# Side-chain recognition at a Campylobacter beta-lactamase surface

The site on this Campylobacter beta-lactamase posed a mixed chemical problem. Aliphatic and aromatic side chains lay among charged groups and the exposed backbone of a terminal loop. A partner had to cover nonpolar surface while compensating the polar groups for any water it displaced.

Target sequence: MRKVILCLILVFNVGFSLDFDKTLDGCIVKSDEKACLKLSAYLEKECENANEAKCFLFADMLQRGLGVEKDVVRAFEIFNKGCENNVSESCYEASVHYLEGKGTSHSFEGSTVTLLKACDLGSKRACQILTYLPQE

Starting 79-residue minibinder: MSKKRKKIAKLLKKRLKFLEKLAKKLKKLAKKFKKKRKKNPPGSPFYRLARKLMLFVYFQIDRFNEFAKRNGLYDEVNQ

Computed backbone of the complex, before any changes:
């Protein structure tokens, strides 16, 4: 009886994972509010489990207020931690937060340091911006 | 391409052309203020301001281009 209950829990969790692409499309492409609520709850749980790609997506939902109350402070904290863990797109977003003073104090130096790191980690977008910026 | 998509592409193209012109003007100003910064005493606050404004403009250009790419409008917008 314990093994049957454990198998049902595992099947339920697997089924939950299989719905991810539908939920993502419903929220991002179709702007379905219910899909956004499901997506944000799923991504928050995955971020708590140290899934860096899912943390990045959750922080993007936080800064936009999609399926969660908008929270730029929490979004910055997640993007900054992702940057510390060498996630290039998290460094790019942290750079924007530093430049605009969103969820952190305004810091041009923080913005340029994280932008350089994003470029070094393979962000073509960050590298292009740095190409056009006059050097100190 | 639908009439709605053509209208969106036209608005994006106009916005991007404006931002690129602004970036060019800011680059010229930054060069001017960089020369003043190298004088004694060092540094020009206007050079630092120009670099900050350029960074804002280039982030906006990137966001508009990414929007155009996601919607299949990039080539139309950047003709």
């Amino acid at each position: 009886m314990r093994k049957v209950i454990l198998c049902l829990i595992l099947v339920f969790n697997v089924g939950f994972s299989l719905d991810f692409d539908k939920t993502l499309d419903g929220c991002i492409v179709k702007s379905d509010e219910k899909a956004c609520l499901k997506l944000s709850a799923y991504l928050e749980k995955e971020c708590e489990n140290a899934n860096e790609a899912k943390c990045f997506l959750f922080a993007d939902m936080l800064q936009r207020g999609l399926g969660v109350e908008k929270d730029v402070v929490r979004a910055f904290e997640i993007f900054n931690k992702g940057c510390e863990n060498n996630v290039s797109e998290s460094c790019y977003e942290a750079s924007v937060h530093y430049l605009e003073g969103k969820g952190t104090s305004h810091s041009f130096e923080g913005s340029t340091v994280t932008l350089l790191k994003a470029c070094d980690l393979g962000s073509k977008r960050a590298c292009q911006i740095l190409t056009y910026l006059p050097q100190e | 391409m639908s009439k709605k998509r053509k209208k969106i592409a036209k608005l994006l193209k106009k916005r991007l052309k404006f931002l690129e012109k602004l970036a060019k003007k800011l680059k010229k100003l930054a060069k001017k203020f960089k020369k003043k910064r190298k004088k004694n005493p060092p540094g020009s606050p206007f050079y630092r301001l120009a670099r900050k404004l350029m960074l804002f403009v280039y982030f906006q250009i990137d966001r508009f281009n990414e929007f155009a790419k996601r919607n299949g409008l990039y080539d139309e917008v950047n003709q």

None of these binders was made or assayed, and all structures and effects on binding are predictions. Each candidate introduced substitutions into the template, the best binder so far, and was compared with it.

## 1. Arg51Ala/Lys52Leu

Arg51Ala/Lys52Leu was expected to reduce affinity, and its binding mode was uncertain. Both positions lay in binder helix 2. Arg51 had formed a salt bridge with target Glu136 and a hydrogen bond to the backbone of Pro134, and both original residues had touched target Phe108. Alanine can make neither polar interaction, a plausible cost, although the two substitutions were not separated.

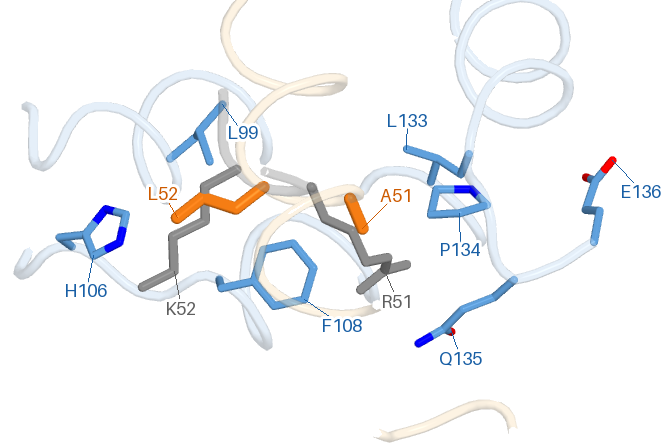
Arg51Ala/Lys52Leu near target Phe108, Pro134 and Glu136, with old side chains in gray, new ones in orange and target residues in blue. These views use one predicted model apiece and draw its polar contacts as dashes; only those that persist from model to model count as bonds in the text.

## 2. Leu55Lys

Leu55Lys was expected to reduce affinity. In helix 2, Leu55 had rested against target Leu99 and Phe108. The variant could not be placed reliably, but the likely penalty was bringing a charged amine onto a nonpolar patch.

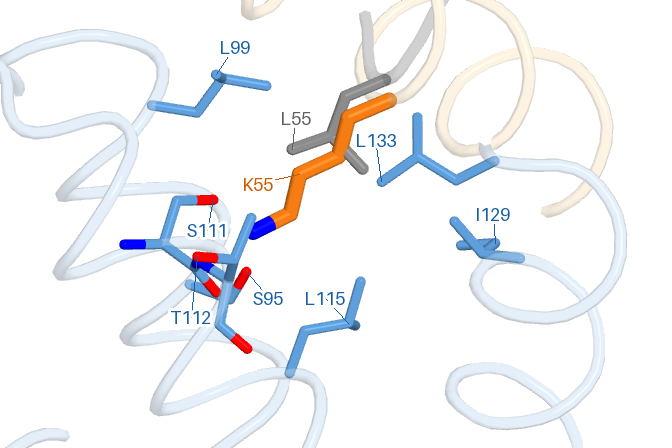
Leu55Lys, laid onto the template's pose, near target Leu99 and Leu133.

## 3. Phe56Leu/Glu66Lys

Reduced affinity was expected for Phe56Leu/Glu66Lys, whose position on the target was unresolved. Along helix 2, Phe56 had touched target Leu99 and Glu100, while Glu66 had adjoined target Arg125. Lysine may have repelled that arginine, or the smaller leucine may have covered less surface.

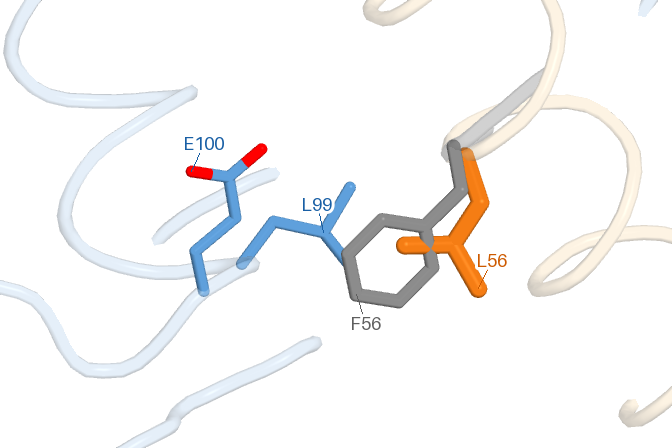
Phe56Leu beside target Leu99 and Glu100.

## 4. Lys52Ser/Leu55Asn/Phe59Gln/Arg63Glu

Lys52Ser/Leu55Asn/Phe59Gln/Arg63Glu was expected to reduce affinity and yielded no dependable complex. Binder Phe59 had occupied a largely nonpolar pocket lined by target Tyr92, Ser95, Val96, Leu99, Leu115 and Ile129. Polar amides at 55 and 59 probably suited this region poorly. Glu63 also put a like charge where arginine had paired with target Glu100, so several causes were possible.

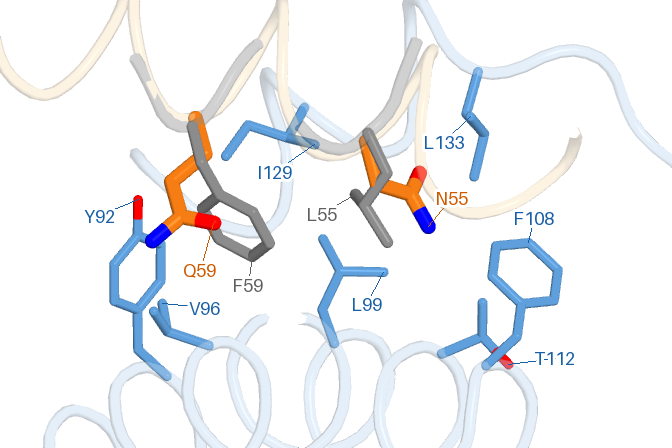
Phe59Gln and Leu55Asn, laid onto the template's pose, near target Tyr92, Val96, Leu99 and Phe108.

## 5. Tyr58Val

Tyr58Val was expected to reduce affinity, with the bound geometry left in doubt. The tyrosine had extended from helix 2 to target Ile129 and Tyr132. Valine is short and branches at its beta carbon, so it may have lacked reach and supported the helix less well.

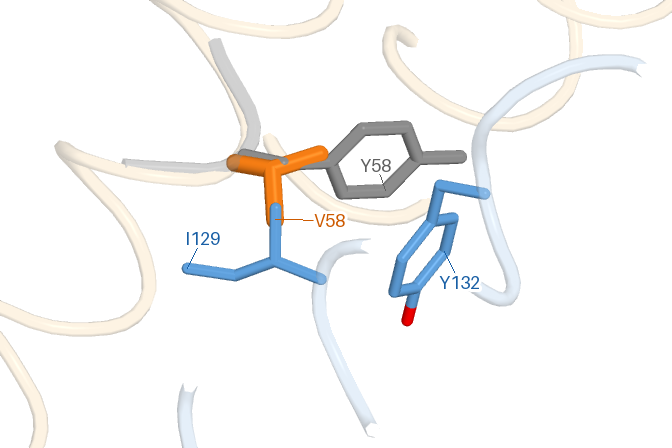
Tyr58Val opposite target Ile129 and Tyr132.

## 6. Pro42Lys

Pro42Lys was expected to enhance affinity, and this candidate became the template. Neither residue, at the start of helix 2, made lasting contact with the target, so direct contacts did not explain the gain. Replacing proline may have relaxed the local backbone.

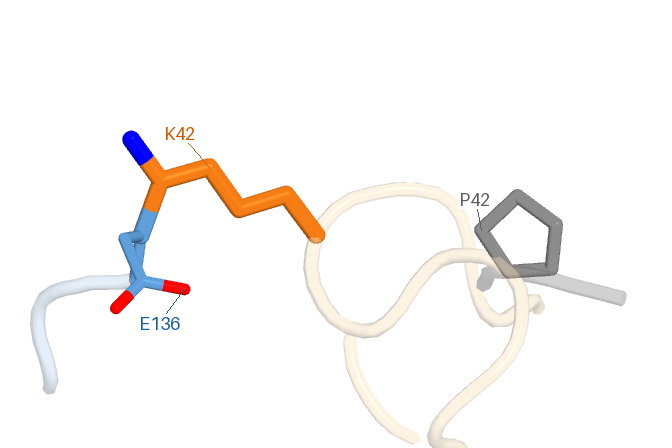
Pro42Lys and target Glu136, with the earlier binder laid onto the new pose.

## 7. Tyr47Glu/Lys52Glu/Phe59Trp/Glu66Asn

A large reduction in affinity was expected for Tyr47Glu/Lys52Glu/Phe59Trp/Glu66Asn, which had no credible docked arrangement. In the template, Tyr47 had hydrogen-bonded to the backbone of target Gln135, Lys52 had hydrogen-bonded to target His106, and Glu66 had formed a salt bridge with target Arg125. All were altered together. Tryptophan may also have overfilled the pocket that held binder Phe59.

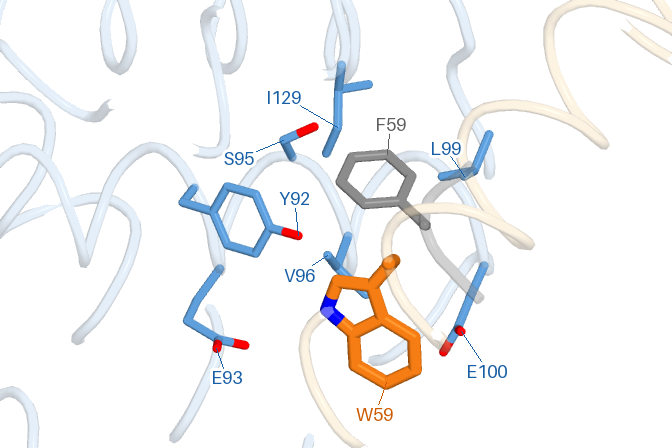
Phe59Trp among target Tyr92, Val96, Leu99 and Ile129.

## 8. Lys42Tyr/Tyr47Phe/Lys52Leu/Tyr58Ile

Lys42Tyr/Tyr47Phe/Lys52Leu/Tyr58Ile was expected to reduce affinity, and its orientation was uncertain. Phe47 and Leu52 lacked the polar groups for hydrogen bonds to target Gln135 and His106. Ile58 was beta-branched like the earlier valine, and Tyr42 replaced the newly adopted lysine. Any of these could have contributed.

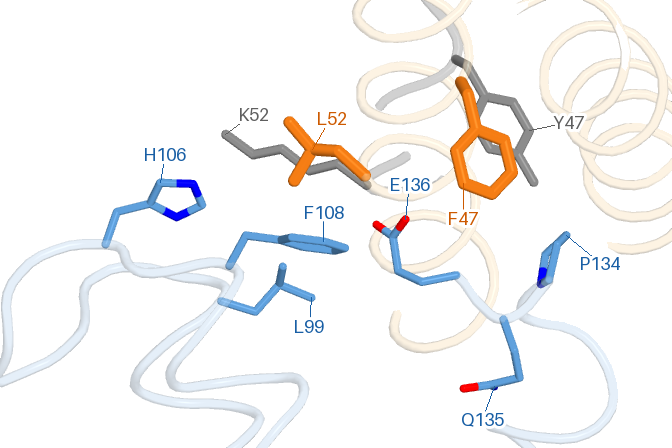
Tyr47Phe and Lys52Leu near target His106, Phe108 and Gln135.

## 9. Tyr58Val

On the template carrying Lys42, Tyr58Val was expected to reduce affinity greatly. Again no trustworthy complex emerged. A loss in both backgrounds strengthened the inference that valine was a poor partner for target Ile129 and Tyr132.

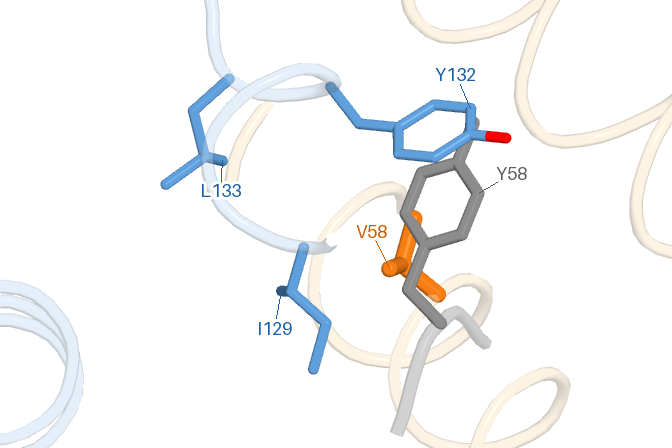
Tyr58Val near target Ile129, Tyr132 and Leu133.

## 10. Tyr58Leu/Glu66Phe

Tyr58Leu/Glu66Phe was expected to enhance affinity greatly, and both substitutions were carried forward. Leu58 kept the contacts with target Ile129 and Tyr132 and added Leu133. Binder Met54 and Leu55 also gained contact with Leu133, and binder Ala30 reached target Pro134. Phe66 gave up the salt bridge with target Arg125 but stayed against it, as an aromatic ring can against an arginine side chain.

Neither substitution could be credited alone. Still, position 58 evidently did not require a ring. Leucine reaches farther than valine and favors helices, which may explain the contrast between them.

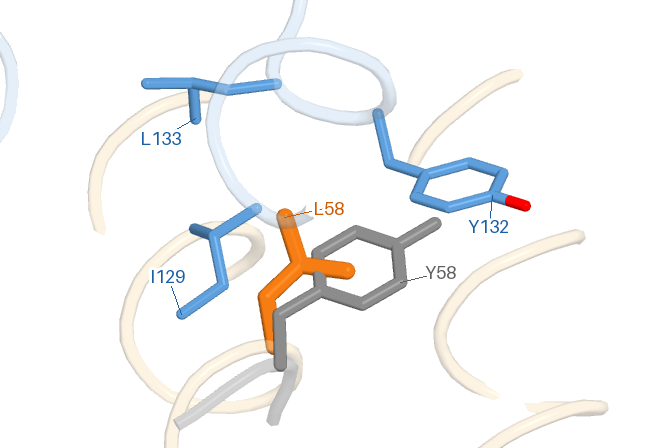
Tyr58Leu alongside target Ile129, Tyr132 and Leu133.

## 11. Arg37Glu/Phe59Asp/Arg63Gln/Arg70Lys

Arg37Glu/Phe59Asp/Arg63Gln/Arg70Lys was expected to reduce affinity sharply, and its placement was unreliable. Arg37 in helix 1 and Arg63 in helix 2 had formed salt bridges with target Glu136 and Glu100, respectively, whereas Arg70 had only grazed target Ile28. Besides removing those ion pairs, the candidate put a carboxylate in place of Phe59. Burying that charge would probably have been costly, though its effect was not isolated.

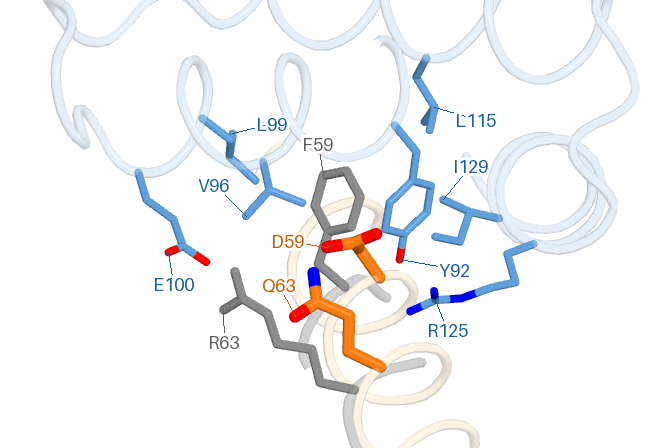
Phe59Asp and Arg63Gln, laid onto the template's pose, near target Val96, Leu99 and Glu100.

## 12. Ala23Phe/Lys32Tyr/Lys36Leu/Phe56His

Enhanced affinity was expected for Ala23Phe/Lys32Tyr/Lys36Leu/Phe56His, which became the template. Phe23 reached from helix 1 to target Tyr132, a contact alanine had not made. Tyr32 and Leu36, like the lysines they replaced, stayed clear of the target, and His56 preserved the contact with target Leu99.

Elsewhere, binder Ala30 and Tyr47 eased away from target Pro134, and Met54 from target Leu133. The new aromatic pairing may have outweighed these losses, but the gain belonged to the whole set.

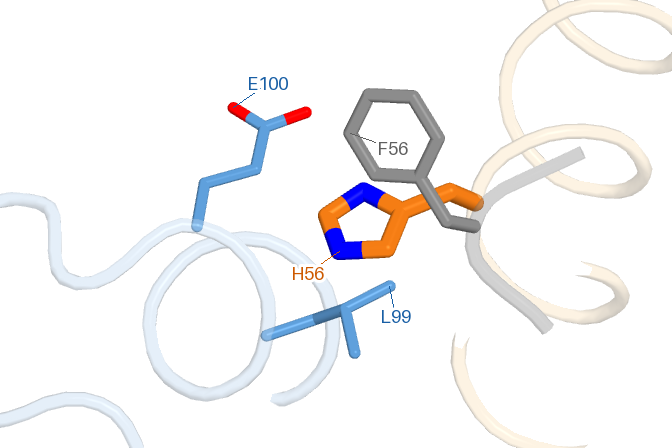
Phe56His next to target Leu99 and Glu100.

## 13. Ala30Leu/Tyr47Arg/Arg51Lys/Lys52Arg

Ala30Leu/Tyr47Arg/Arg51Lys/Lys52Arg was expected to reduce affinity substantially. Leu30 made firmer contact with target Pro134, and both Arg47 and Lys51 formed salt bridges with target Glu136. However, the hydrogen bonds from binder positions 47 and 51 to the backbone of Gln135 and Pro134 disappeared, as did that from position 52 to His106. Binder residues 48 and 51 also lost touch with target Phe108. Extra charge pairing apparently could not replace these interactions.

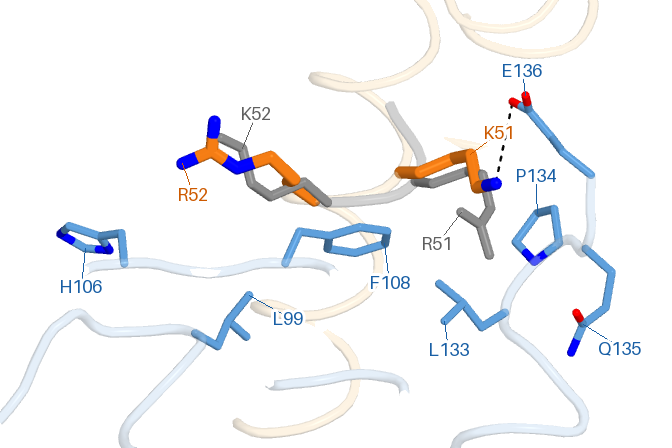
Arg51Lys and Lys52Arg near target His106, Phe108, Pro134 and Glu136.

## 14. Tyr47Phe

Tyr47Phe alone was expected to reduce affinity. The ring still lay against target Glu136 and now also touched Pro134 and Gln135, but without its hydroxyl it made no hydrogen bond to the Gln135 backbone. Binder Lys34 picked up a bond to that backbone, while Arg48 left target Phe108. The hydroxyl thus appeared to be worth more than the added ring contacts, perhaps because it positioned the loop.

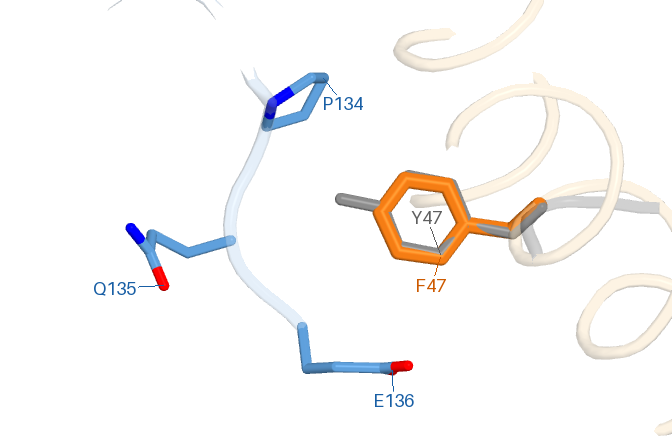
Tyr47Phe against target Pro134, Gln135 and Glu136.

## 15. Lys52Glu

Lys52Glu was expected to leave affinity essentially unchanged and was not adopted. Like lysine, glutamate hydrogen-bonded to target His106 and touched Phe108. Histidine can donate or accept a hydrogen bond, which may explain why reversing the charge mattered so little.

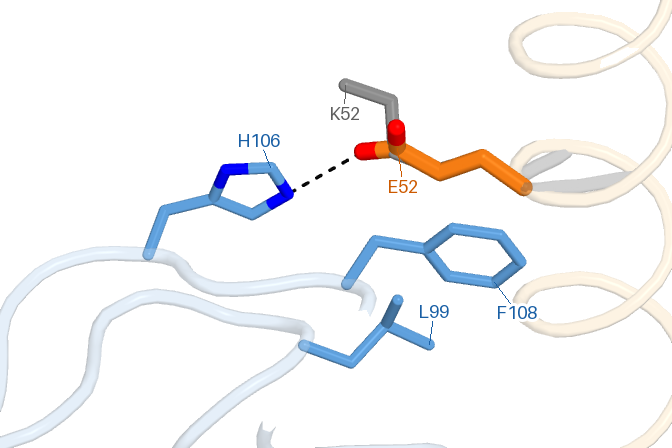
Lys52Glu beside target His106 and Phe108.

## 16. Ala30Val/Arg37Asp/Arg63Lys/Phe66Val

For Ala30Val/Arg37Asp/Arg63Lys/Phe66Val, a marked reduction in affinity was expected. Val30 met target Pro134, but Asp37 lost the hydrogen bond that arginine had made to the backbone of target Glu136. Arg63 had sat near the like-charged target Lys102, and its replacement only brushed Glu100. Val66 still touched target Arg125, with a smaller side chain.

Binder Tyr47, Arg48 and Asp62 also lost contact with target Glu136, Phe108 and Ile129, respectively. The pattern suggested a general loosening that could not be assigned to one substitution.

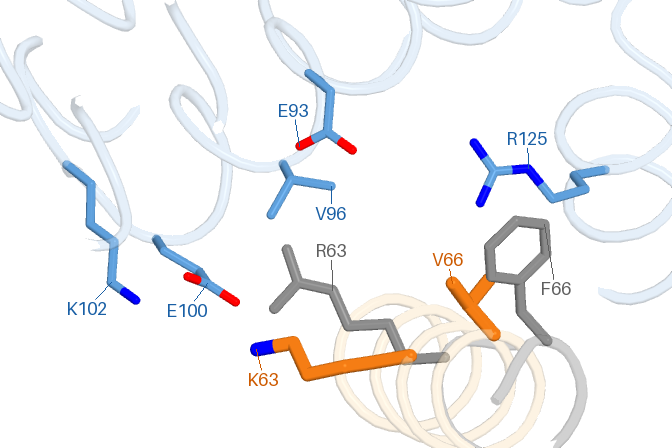
Arg63Lys and Phe66Val near target Glu100, Lys102 and Arg125.

## 17. Asp62Met

Asp62Met was expected to reduce affinity severely, and no convincing bound structure was obtained. From helix 2, the aspartate had hydrogen-bonded to target Tyr92, formed a salt bridge with Arg125 and touched Ile129. Methionine could offer nonpolar contact but no equivalent of the carboxylate. This single substitution pointed to Asp62 as a polar anchor beside the hydrophobic pocket.

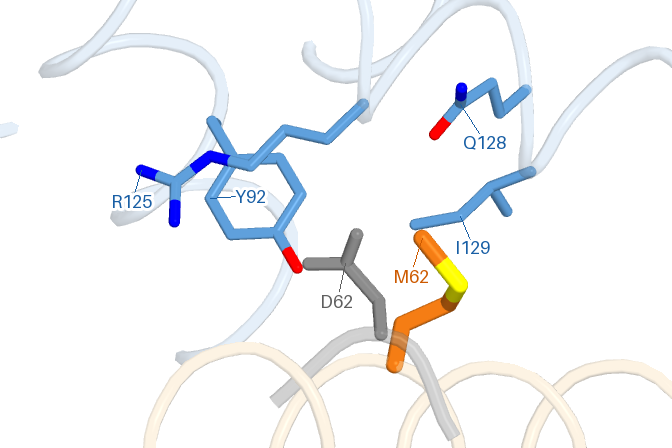
Asp62Met among target Tyr92, Arg125 and Ile129.

## 18. Arg5Gln

No appreciable change in affinity was expected from Arg5Gln, and the template was retained. Neither side chain engaged the target from this early position in helix 1, consistent with its charge being dispensable.

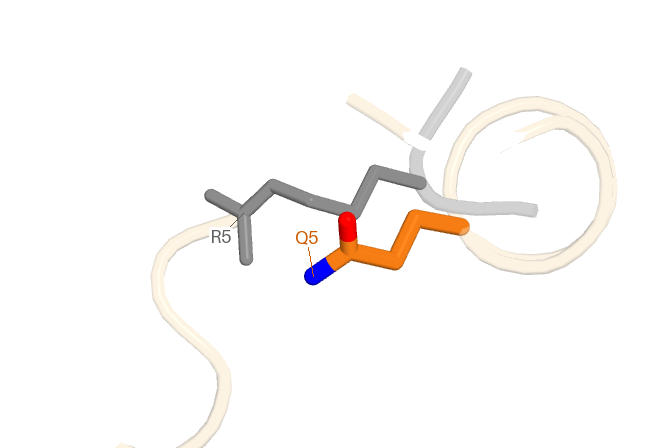
Arg5Gln, with no target residue close enough to be drawn.

## 19. Ser44Ala/Lys52Glu

With Ser44Ala/Lys52Glu, affinity was expected to stay about the same, so the template stood. Position 44, early in helix 2, made no persistent target contact as serine or alanine. Glu52 again kept the hydrogen bond to target His106 and the contact with Phe108, supporting the view that either charge could serve there.

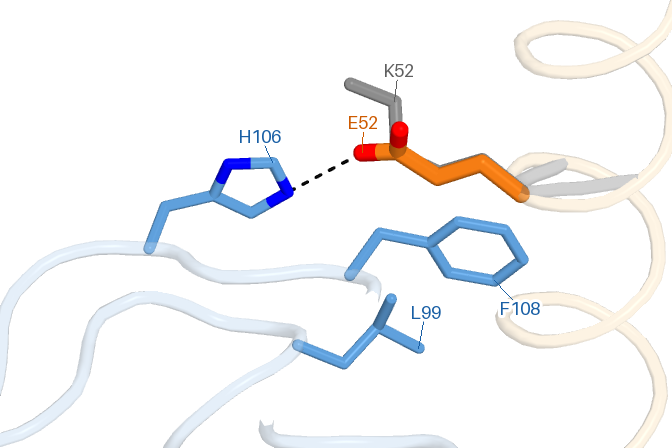
Lys52Glu near target Leu99, His106 and Phe108.

## The resulting binder

Candidate 12 was the best overall, carrying Ala23Phe/Lys32Tyr/Lys36Leu/Pro42Lys/Phe56His/Tyr58Leu/Glu66Phe. Its interface was modelled with confidence, and it was expected to have much higher affinity than the starting binder.

Its sequence: MSKKRKKIAKLLKKRLKFLEKLFKKLKKLAKYFKKLRKKNPKGSPFYRLARKLMLHVLFQIDRFNFFAKRNGLYDEVNQ

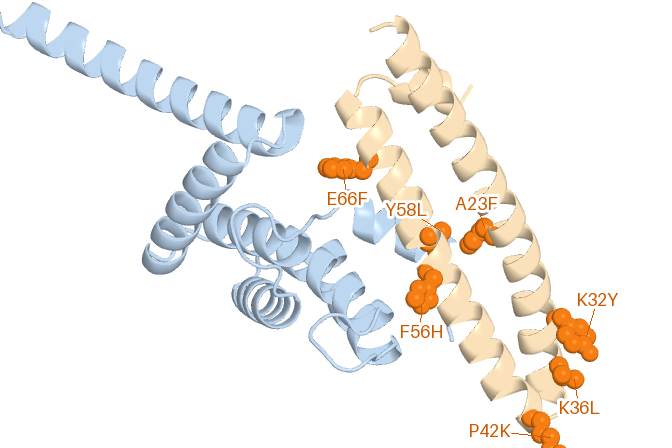
The whole final complex, with the target in pale blue, the binder in pale orange and side chains that differ from the start as orange spheres.

## What the target wants from a binder

The predictions favored a nonpolar core on binder helix 2: Leu55 against target Leu99, Phe108 and Leu133, Leu58 against Ile129, Tyr132 and Leu133, and Phe59 in the pocket around Val96 and Leu115. Binder Phe23 at target Tyr132 and Phe66 at target Arg125 extended this surface, although each arrived with other substitutions.

Around the core, they favored specific polar partners. The clearest were the carboxylate of binder Asp62, serving target Tyr92 and Arg125, and the hydroxyl of binder Tyr47, serving the Gln135 backbone. Binder Arg37 and Arg51 also held the target's terminal loop, and Arg48 paired with target Glu109, but their individual contributions were untested. Position 52 accepted lysine or glutamate opposite target His106.

The predictions disfavored lysine at 55, valine at 58, methionine at 62 and phenylalanine at 47. Every candidate that replaced Phe59, Arg51 or Arg37 also fared worse, always alongside other changes, so these residues were best kept. Added hydrophobic surface was favored only in designs that preserved the polar anchors.